Interface mutations in a nanobody designed against toxin RelE3

The target is toxin RelE3 from Caulobacter.

Target sequence: MKSVELGPRARRDLTKLRRWLLNRAPSAADRAIDLILSRAEQLAQHSDLGRRKSQNMRELYVSFGAHGYVLQYRVYPDAVVIARIRHSLERR

Starting nanobody, numbered sequentially along the chain: QLQLVESGGGLVQAGGSMRLSCAASGSFQGKPYGWHRQAPGKQRELVAAIGFFRTKYDDSVKGRFTISRDNTKNTVYLQMNSLKVEDTAVYYCARLGVLSFKADYWGQGTQVTVSS

Modelled complex:
């Protein structure tokens, strides 16, 4: 079982996403954040759930209603580090 | 490698205060941290946790205990005020899961003894 942690950019991504959700859909904000973190925590035992993007980078899609989020993460021998958390329609 | 080193425990009279510290080596900011305690003959139980957006306290310590973290020092604190004899336990610092707050790494523990 690997530890799962949020990298510096992922922490900033999650904070910004939470603020955006509170402004647009306040009743769903906590549920969306909890779902994202739940999917991230699954990677502790199932680090290969996400699609490989490069040698050390994987992406896990998280659906929430009509919307989606992408967890970009790296796998190490004893850890999974979430590098980015993006909205699935985010082009940047 | 991660190491969690607790300090600040000891003997204190009821009504007194004590601050526990937990210094973490290695990566600190990417995970929640917390304090658990184990009284004689009882199971280890969560006392307080500090996550990315919220803190959590056991009902028995709300209003008396405060968890905080200093990311520049990689240290988690537990300020314990208005201590009671029933707060006597070994207190463990722990690294926690990002959502579940289940411990995935434990410190060695520090004894807190509250005398009447």
């Amino acid at each position: 079982m690997k530890s799962v942690e949020l990298g510096p950019r992922a922490r900033r991504d999650l904070t910004k996403l939470r603020r955006w959700l509170l402004n647009r859909a306040p009743s769903a904000a906590d549920r969306a954040i909890d779902l994202i973190l739940s999917r991230a925590e699954q990677l502790a035992q199932h680090s290969d759930l996400g699609r490989r993007k490069s040698q050390n980078m994987r992406e896990l899609y998280v659906s929430f209603g009509a919307h989606g989020y992408v967890l970009q993460y790296r796998v190490y021998p004893d850890a999974v580090v979430i590098a980015r958390i993006r909205h699935s329609l985010e082009r940047r | 490698q991660l190491q969690l080193v607790e300090s600040g425990g000891g003997l204190v009279q009821a009504g007194g205060s004590m601050r526990l510290s937990c210094a973490a080596s290695g990566s600190f900011q990417g995970k929640p941290y917390g304090w658990h305690r184990q009284a004689p003959g009882k199971q280890r139980e969560l006392v307080a946790a500090i996550g990315f957006f919220r803190t959590k306290y056991d009902d028995s310590v709300k209003g008396r205990f405060t968890i905080s973290r200093d990311n520049t020092k990689n240290t988690v604190y537990l300020q314990m005020n208005s201590l009671k004899v029933e707060d006597t336990a070994v207190y463990y610092c722990a690294r926690l899961g990002v959502l579940s707050f289940k411990a995935d790494y434990w410190g060695q523990g520090t004894q807190v003894t509250v005398s009447s």

All structures and effects on binding are computed by a model, not measured.

Trial 1 applies S27Y, G30E and F53Y to the starting design. Binder Ser27 hydrogen-bonds to target Glu5, Gly30 pairs backbone to backbone with target Leu6, and Phe53 rests against target Leu14, Thr15, Arg18 and Ile33. The variant ranks far worse. The model cannot place it reliably on the target, and the effects of the three mutations cannot be separated.

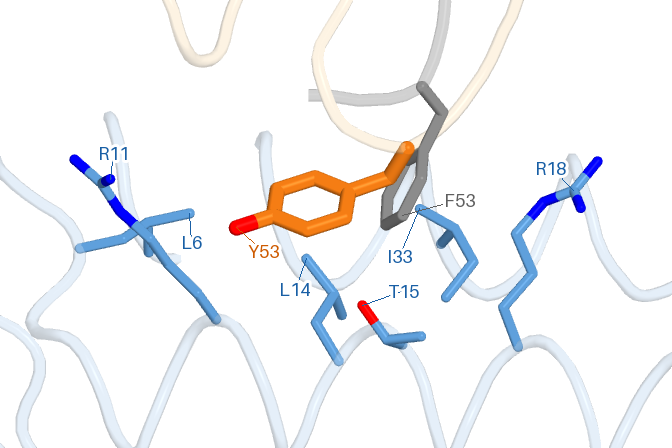
F53Y is shown near target Leu14, Thr15, Arg18 and Ile33, with the old side chain gray, the new one orange and target residues blue. These views use one predicted model apiece and draw its polar contacts as dashes; some don't hold up in repeat predictions, and the text doesn't count them.

Trial 2 makes G30E alone, at the glycine paired with target Leu6. Predicted binding is far worse than for the starting design, and no dependable complex emerges. This mutation could therefore account for trial 1 by itself. Glycine probably allows a close approach to the target strand, or a backbone conformation, that glutamate disfavors.

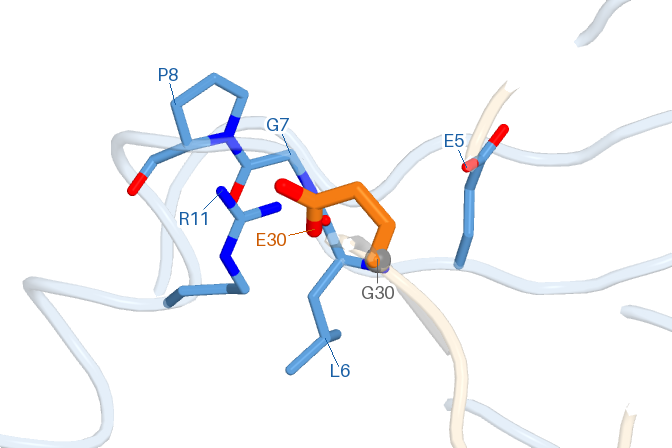
G30E is overlaid on the earlier pose beside target Glu5, Leu6, Gly7, Pro8 and Arg11.

Trial 3 introduces F53R, replacing the ring that lies against target Leu14, Thr15, Arg18 and Ile33. It ranks far worse than the starting design, with an uncertain binding geometry. A positive charge is likely a poor match for a partly nonpolar patch that already contains an arginine.

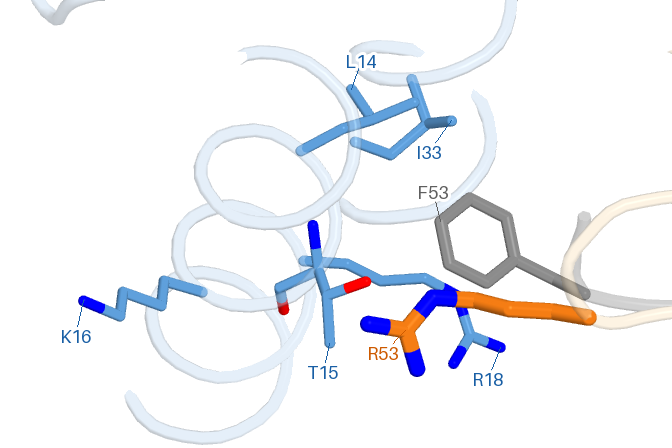
F53R is overlaid on the earlier pose near target Leu14, Thr15, Arg18 and Ile33.

Trial 4 combines Q29W, G30V and L99K. Binder Gln29 hydrogen-bonds to target Arg11 and Gly30 to target Leu6, while Leu99 contacts target Asp34, Leu37 and Ser38 and bonds through its backbone to Glu41. The combination is predicted to bind far worse. No reliable structure is available to explain this, although loss of Gly30 is a plausible contributor.

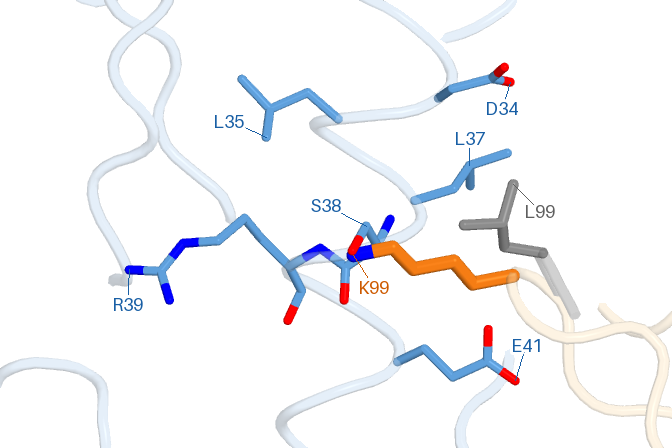
L99K is overlaid on the earlier pose beside target Asp34, Leu37, Ser38 and Glu41.

Trial 5 makes F53L, L99G and S100T. Binder Phe53 covers the patch around target Leu14, Leu99 lies along target Asp34, Leu37 and Ser38, and both Leu99 and Ser100 hydrogen-bond to target Glu41. This variant ranks better and becomes the running best. Leu53 covers the same patch, Gly99 retains only the backbone bond, and Thr100 just grazes Glu41. Elsewhere, binder Lys31 trades contact with target Glu5 for a hydrogen bond to Ser3, Phe52 reaches target Leu14, and Val98 reaches target Val4. Removing bulk may let neighboring residues settle closer, but no single mutation can be credited.

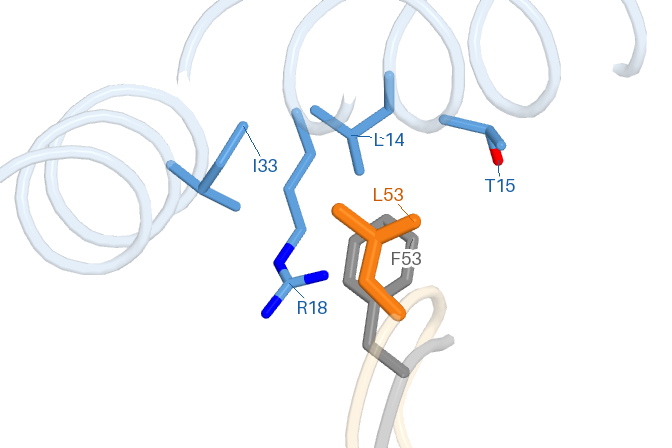
F53L is shown with target Leu14, Thr15, Arg18 and Ile33.

Trial 6 adds G30T, L53P and G99A to that design, in which the two glycines make backbone bonds to target Leu6 and Glu41 and Leu53 occupies the target's Leu14 patch. The result ranks far worse. Thr30 and Ala99 keep those bonds and add packing, but Pro53 no longer reaches target Leu14 or Thr15. Binder Ser27 also loses target Glu5, and Phe52 loses target Leu14. Threonine and proline may each distort their loops.

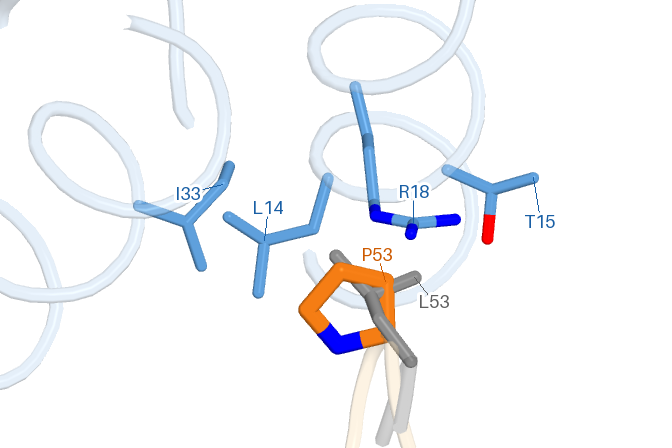
L53P is shown with target Leu14, Thr15, Arg18 and Ile33.

Trial 7 tests V98F alone. The valine touches target Val4 and Glu41 and hydrogen-bonds to the latter through its backbone. Binding is predicted to be far worse. Phe98 contacts target Leu37 and keeps the Glu41 bond, but the nanobody shifts, and its Ser27, Gly30 and Lys31 lose their bonds to target Glu5, Leu6 and Ser3, respectively. The larger ring appears to push the CDR1 loop away from the target strand.

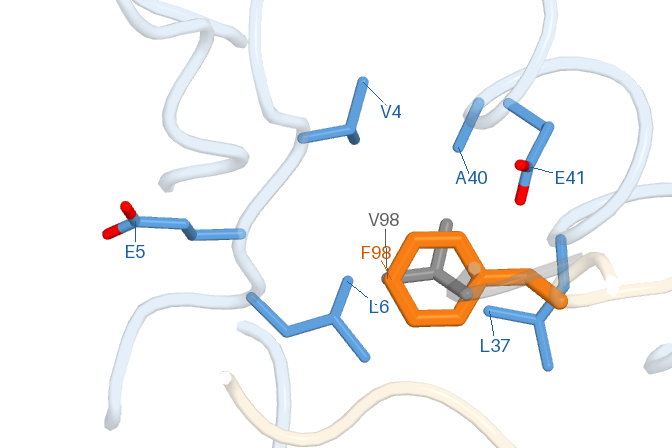
V98F is shown among target Val4, Leu6, Leu37 and Glu41.

Trial 8 combines S27Y, Q29W and G97Y. Binder Ser27 and Gln29 hydrogen-bond to target Glu5 and Arg11, respectively, whereas Gly97 has only marginal contact with target Glu41. The variant ranks far worse than the running best, and its position on the target is unresolved. Three large aromatic side chains may crowd the interface while displacing polar contacts.

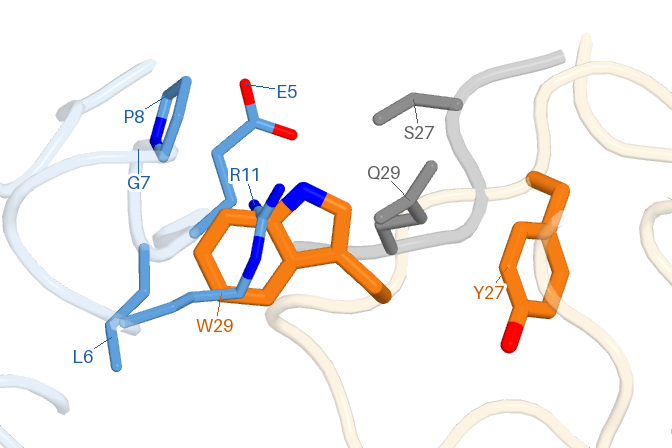
Q29W and S27Y are overlaid on the earlier pose near target Glu5, Pro8 and Arg11.

Trial 9 makes G99A alone, where the glycine offers only a backbone hydrogen bond to target Glu41. The design is predicted to bind better and is carried forward as the running best. Ala99 keeps the bond and fits against target Leu37, Ser38 and Glu41. Binder Gln29 and Thr100 gain backbone bonds to target Arg11 and Glu41, respectively, and Lys31 returns from target Ser3 to Glu5. The methyl group probably fills a small space against the helix, which suggests that the other mutations drove the decline in trial 6.

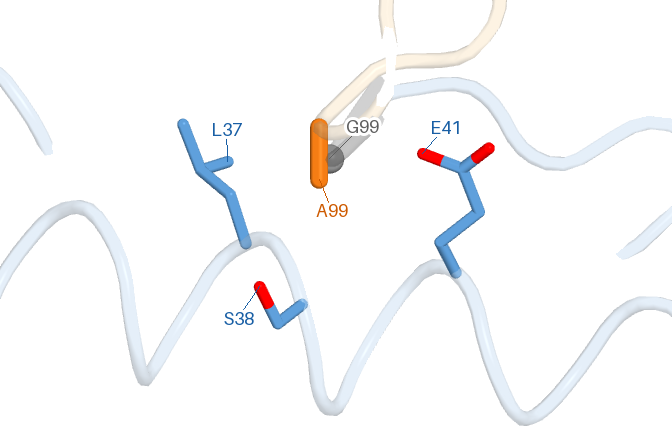
G99A is shown with target Leu37, Ser38 and Glu41.

Trial 10 pairs L53N with D104N. Binder Leu53 now touches target Leu14, Thr15 and Arg18, while Asp104 has no consistent partner on the target. The pair ranks far worse. Asn53 only skims Leu14 and Arg18, and Asn104 remains unengaged. Lost nonpolar packing at position 53 is the likelier cause, though an indirect effect of D104N is not excluded.

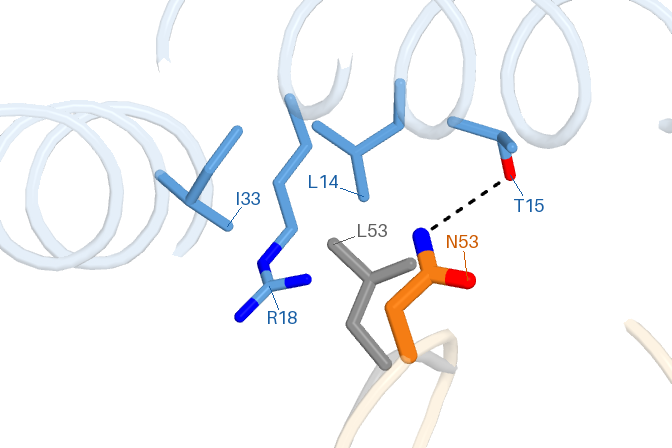
L53N is shown with target Leu14, Thr15, Arg18 and Ile33.

Trial 11 changes consecutive CDR1 residues with Q29S, G30N and K31N. Gln29 bonds to target Arg11, Gly30 pairs with target Leu6, and Lys31 bonds to the backbone of target Val4 while lying against Glu5. The variant is expected to bind far worse, and the model finds no convincing arrangement for it. The mutations probably disturb the loop's fit along the target strand.

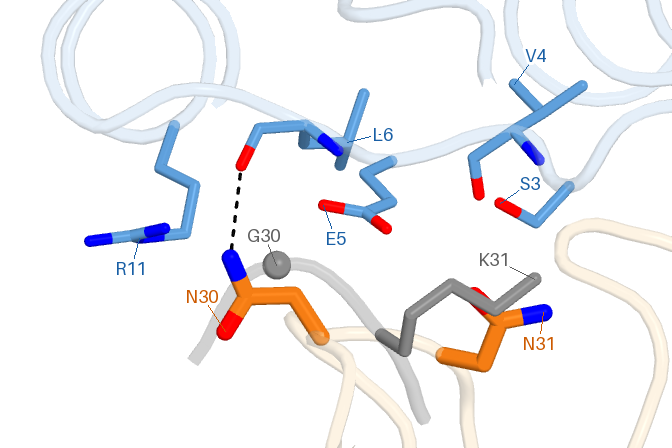
G30N and K31N are shown with target Ser3, Val4, Glu5, Leu6 and Arg11.

Trial 12 introduces Q29Y, R95T and D104S. Binder Gln29 bonds to target Arg11 through both backbone and side chain, Arg95 brushes target Ser3, and Asp104 makes no lasting contact. This variant ranks worse. Tyr29 rests against Arg11 without hydrogen bonding, and neither Thr95 nor Ser104 engages the target. Binder Lys31 gains a salt bridge with target Glu5 but gives up its bond to Val4. The new contacts may not compensate for the lost hydrogen bonds.

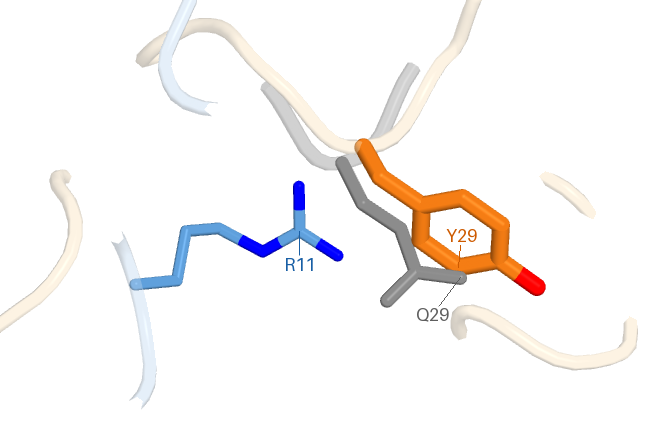
Q29Y is shown beside target Arg11.

Trial 13 combines G30T and V98K, altering the glycine paired with target Leu6 and the valine against target Val4 and Glu41. It ranks far worse, and no trustworthy pose is obtained. Although lysine could in principle pair with Glu41, its length and charge may be unsuited to the space beside Val4. Replacing Gly30 could also explain the result.

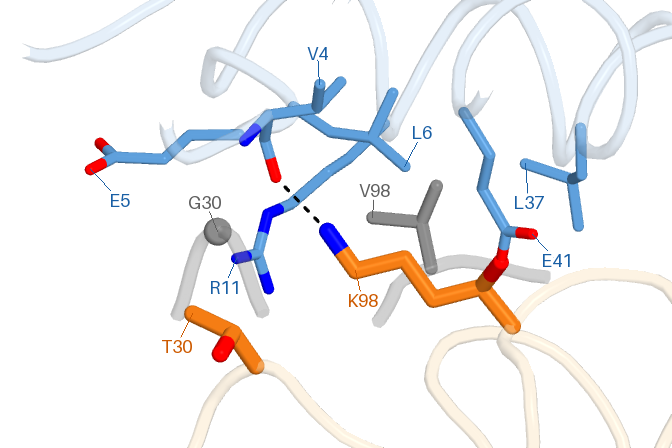
V98K and G30T are shown with target Val4, Leu6, Leu37 and Glu41.

Trial 14 makes G30F, L53F and V98F. Beforehand, Gly30 pairs with target Leu6, Leu53 meets target Leu14, Thr15 and Arg18, and Val98 meets target Val4 and Glu41. Predicted binding is far worse. Every ring finds target contacts: Phe30 with Leu6 and Arg11, Phe53 additionally with Ile33, and Phe98 additionally with Leu6 and Leu37. However, the backbone pairing with Leu6 disappears, and target Arg11 loses its bonds to binder Gln29 and its packing with Phe52. Added nonpolar contact apparently cannot replace these interactions.

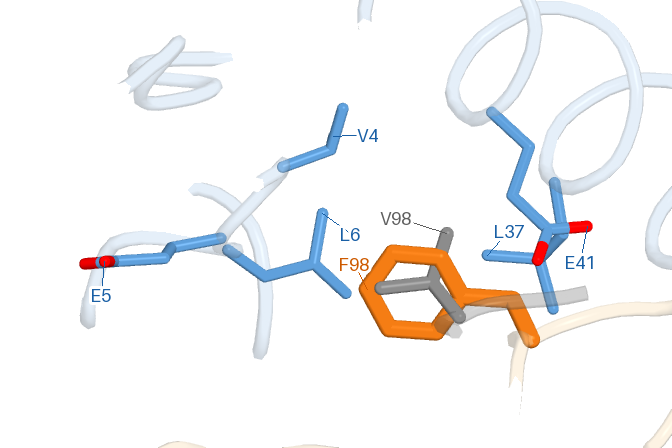
V98F is shown with target Val4, Glu5, Leu6, Leu37 and Glu41.

Trial 15 tests S27A, L53V and G97Q. Binder Ser27 bonds to target Glu5, Leu53 contacts target Leu14, Thr15 and Arg18, and Gly97 scarcely reaches target Glu41. The ranking is about the same, so the running best is retained. Ala27 loses the bond and Val53 loses Thr15, while Gln97 settles against Glu41. Either each change matters little, or the gain offsets the losses.

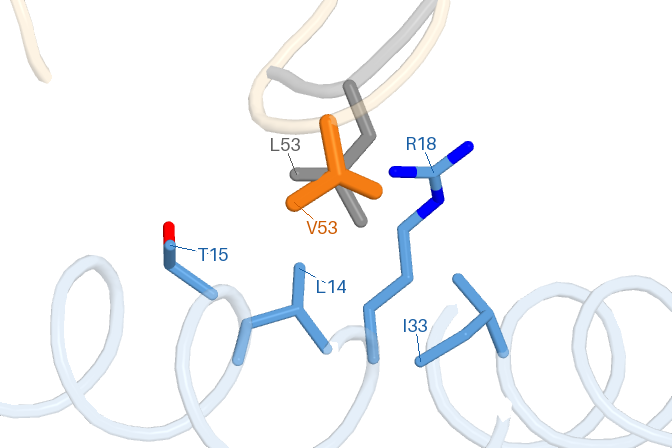
L53V is shown with target Leu14, Thr15, Arg18 and Ile33.

Trial 16 combines L53I, R95T and A99N. Binder Leu53 sits on the target's Leu14 patch, Arg95 lightly touches target Ser3, and Ala99 fits against target Leu37, Ser38 and Glu41. The variant ranks far worse. It adopts a different pose, with Ile53 against target Val4, Glu5, Leu6, Leu37 and Glu41. Asn99 bonds to target Ser38 and touches Gln42, and Thr95 has no stable contact. Asparagine may fit poorly in the alanine's space, but the contacts do not reveal which mutation causes the rearrangement.

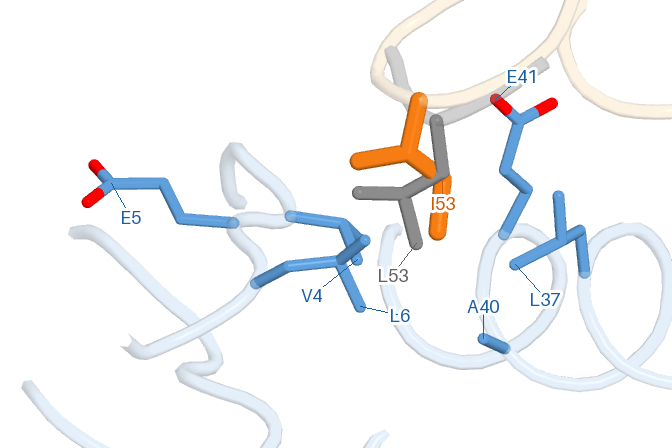
L53I is shown near target Val4, Glu5, Leu6, Leu37 and Glu41, with the old binder overlaid on the new pose.

Trial 17 pairs K31Y with L53F. Binder Lys31 bonds to the backbone of target Val4 and touches Glu5, and Leu53 contacts target Leu14, Thr15 and Arg18. The variant ranks better and becomes the running best. Tyr31 lies along target Ser3, Val4 and Glu5 and hydrogen-bonds to Ser3, while Phe53 extends the patch contact to target Ile33. Binder Val98 gains target Leu37, although Gln29 loses its backbone bond to target Arg11. Broader coverage of both strand and helices is a likely reason, but the contributions of the two mutations are not isolated.

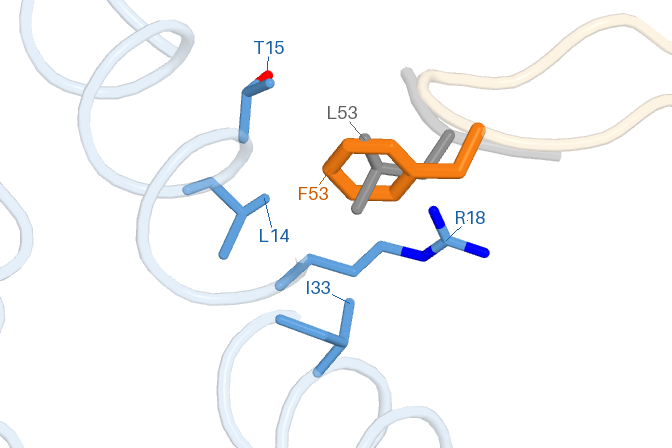
L53F is shown with target Leu14, Thr15, Arg18 and Ile33.

The design from trial 17 is the best overall. It ranks far better than the start, and its interface is predicted with confidence. Because position 53 returns to phenylalanine, its net mutations are K31Y, L99A and S100T.

Final sequence: QLQLVESGGGLVQAGGSMRLSCAASGSFQGYPYGWHRQAPGKQRELVAAIGFFRTKYDDSVKGRFTISRDNTKNTVYLQMNSLKVEDTAVYYCARLGVATFKADYWGQGTQVTVSS

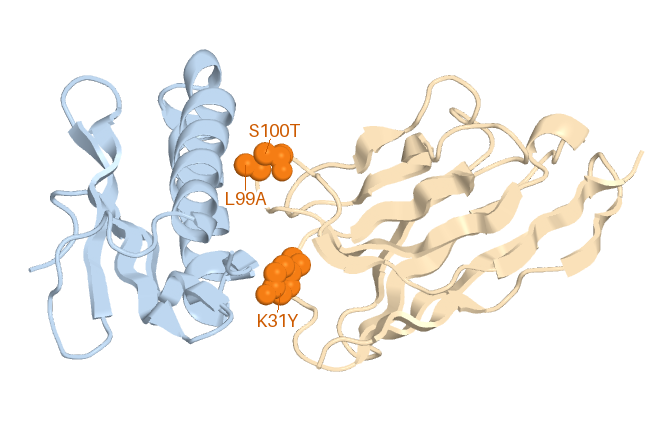
The final complex is shown with the target pale blue, the binder pale orange and side chains that differ from the start as orange spheres.

The predictions favor a binder that engages three parts of RelE3. Along the target strand from Ser3 to Leu6, they favor glycine at binder position 30 for backbone pairing, and the best design adds tyrosine at 31 for packing and a hydrogen bond. Binder Gln29 and Ser27 provide polar contacts to target Arg11 and Glu5, though the Ser27 bond is dispensable in at least one combination. On the helical patch of target Leu14, Thr15, Arg18 and Ile33, binder position 53 is best served by nonpolar phenylalanine or leucine, with neighboring Phe52 covering target Leu6 and Arg11. Around target Leu37, Ser38 and Glu41, the predictions favor compact CDR3 residues, namely Val98, Ala99 and Thr100, whose backbones hydrogen-bond to Glu41.

The predictions disfavor glutamate at binder position 30, arginine at 53 and phenylalanine at 98, each of which ranks far worse alone. Evidence from combined mutations, which is less direct, also argues against every other replacement tried for Gly30, aromatic residues at 29, proline or asparagine at 53, and lysine at 98 or 99. Added bulk appears to help predicted binding only where it preserves the backbone hydrogen bonds to target Leu6 and Glu41.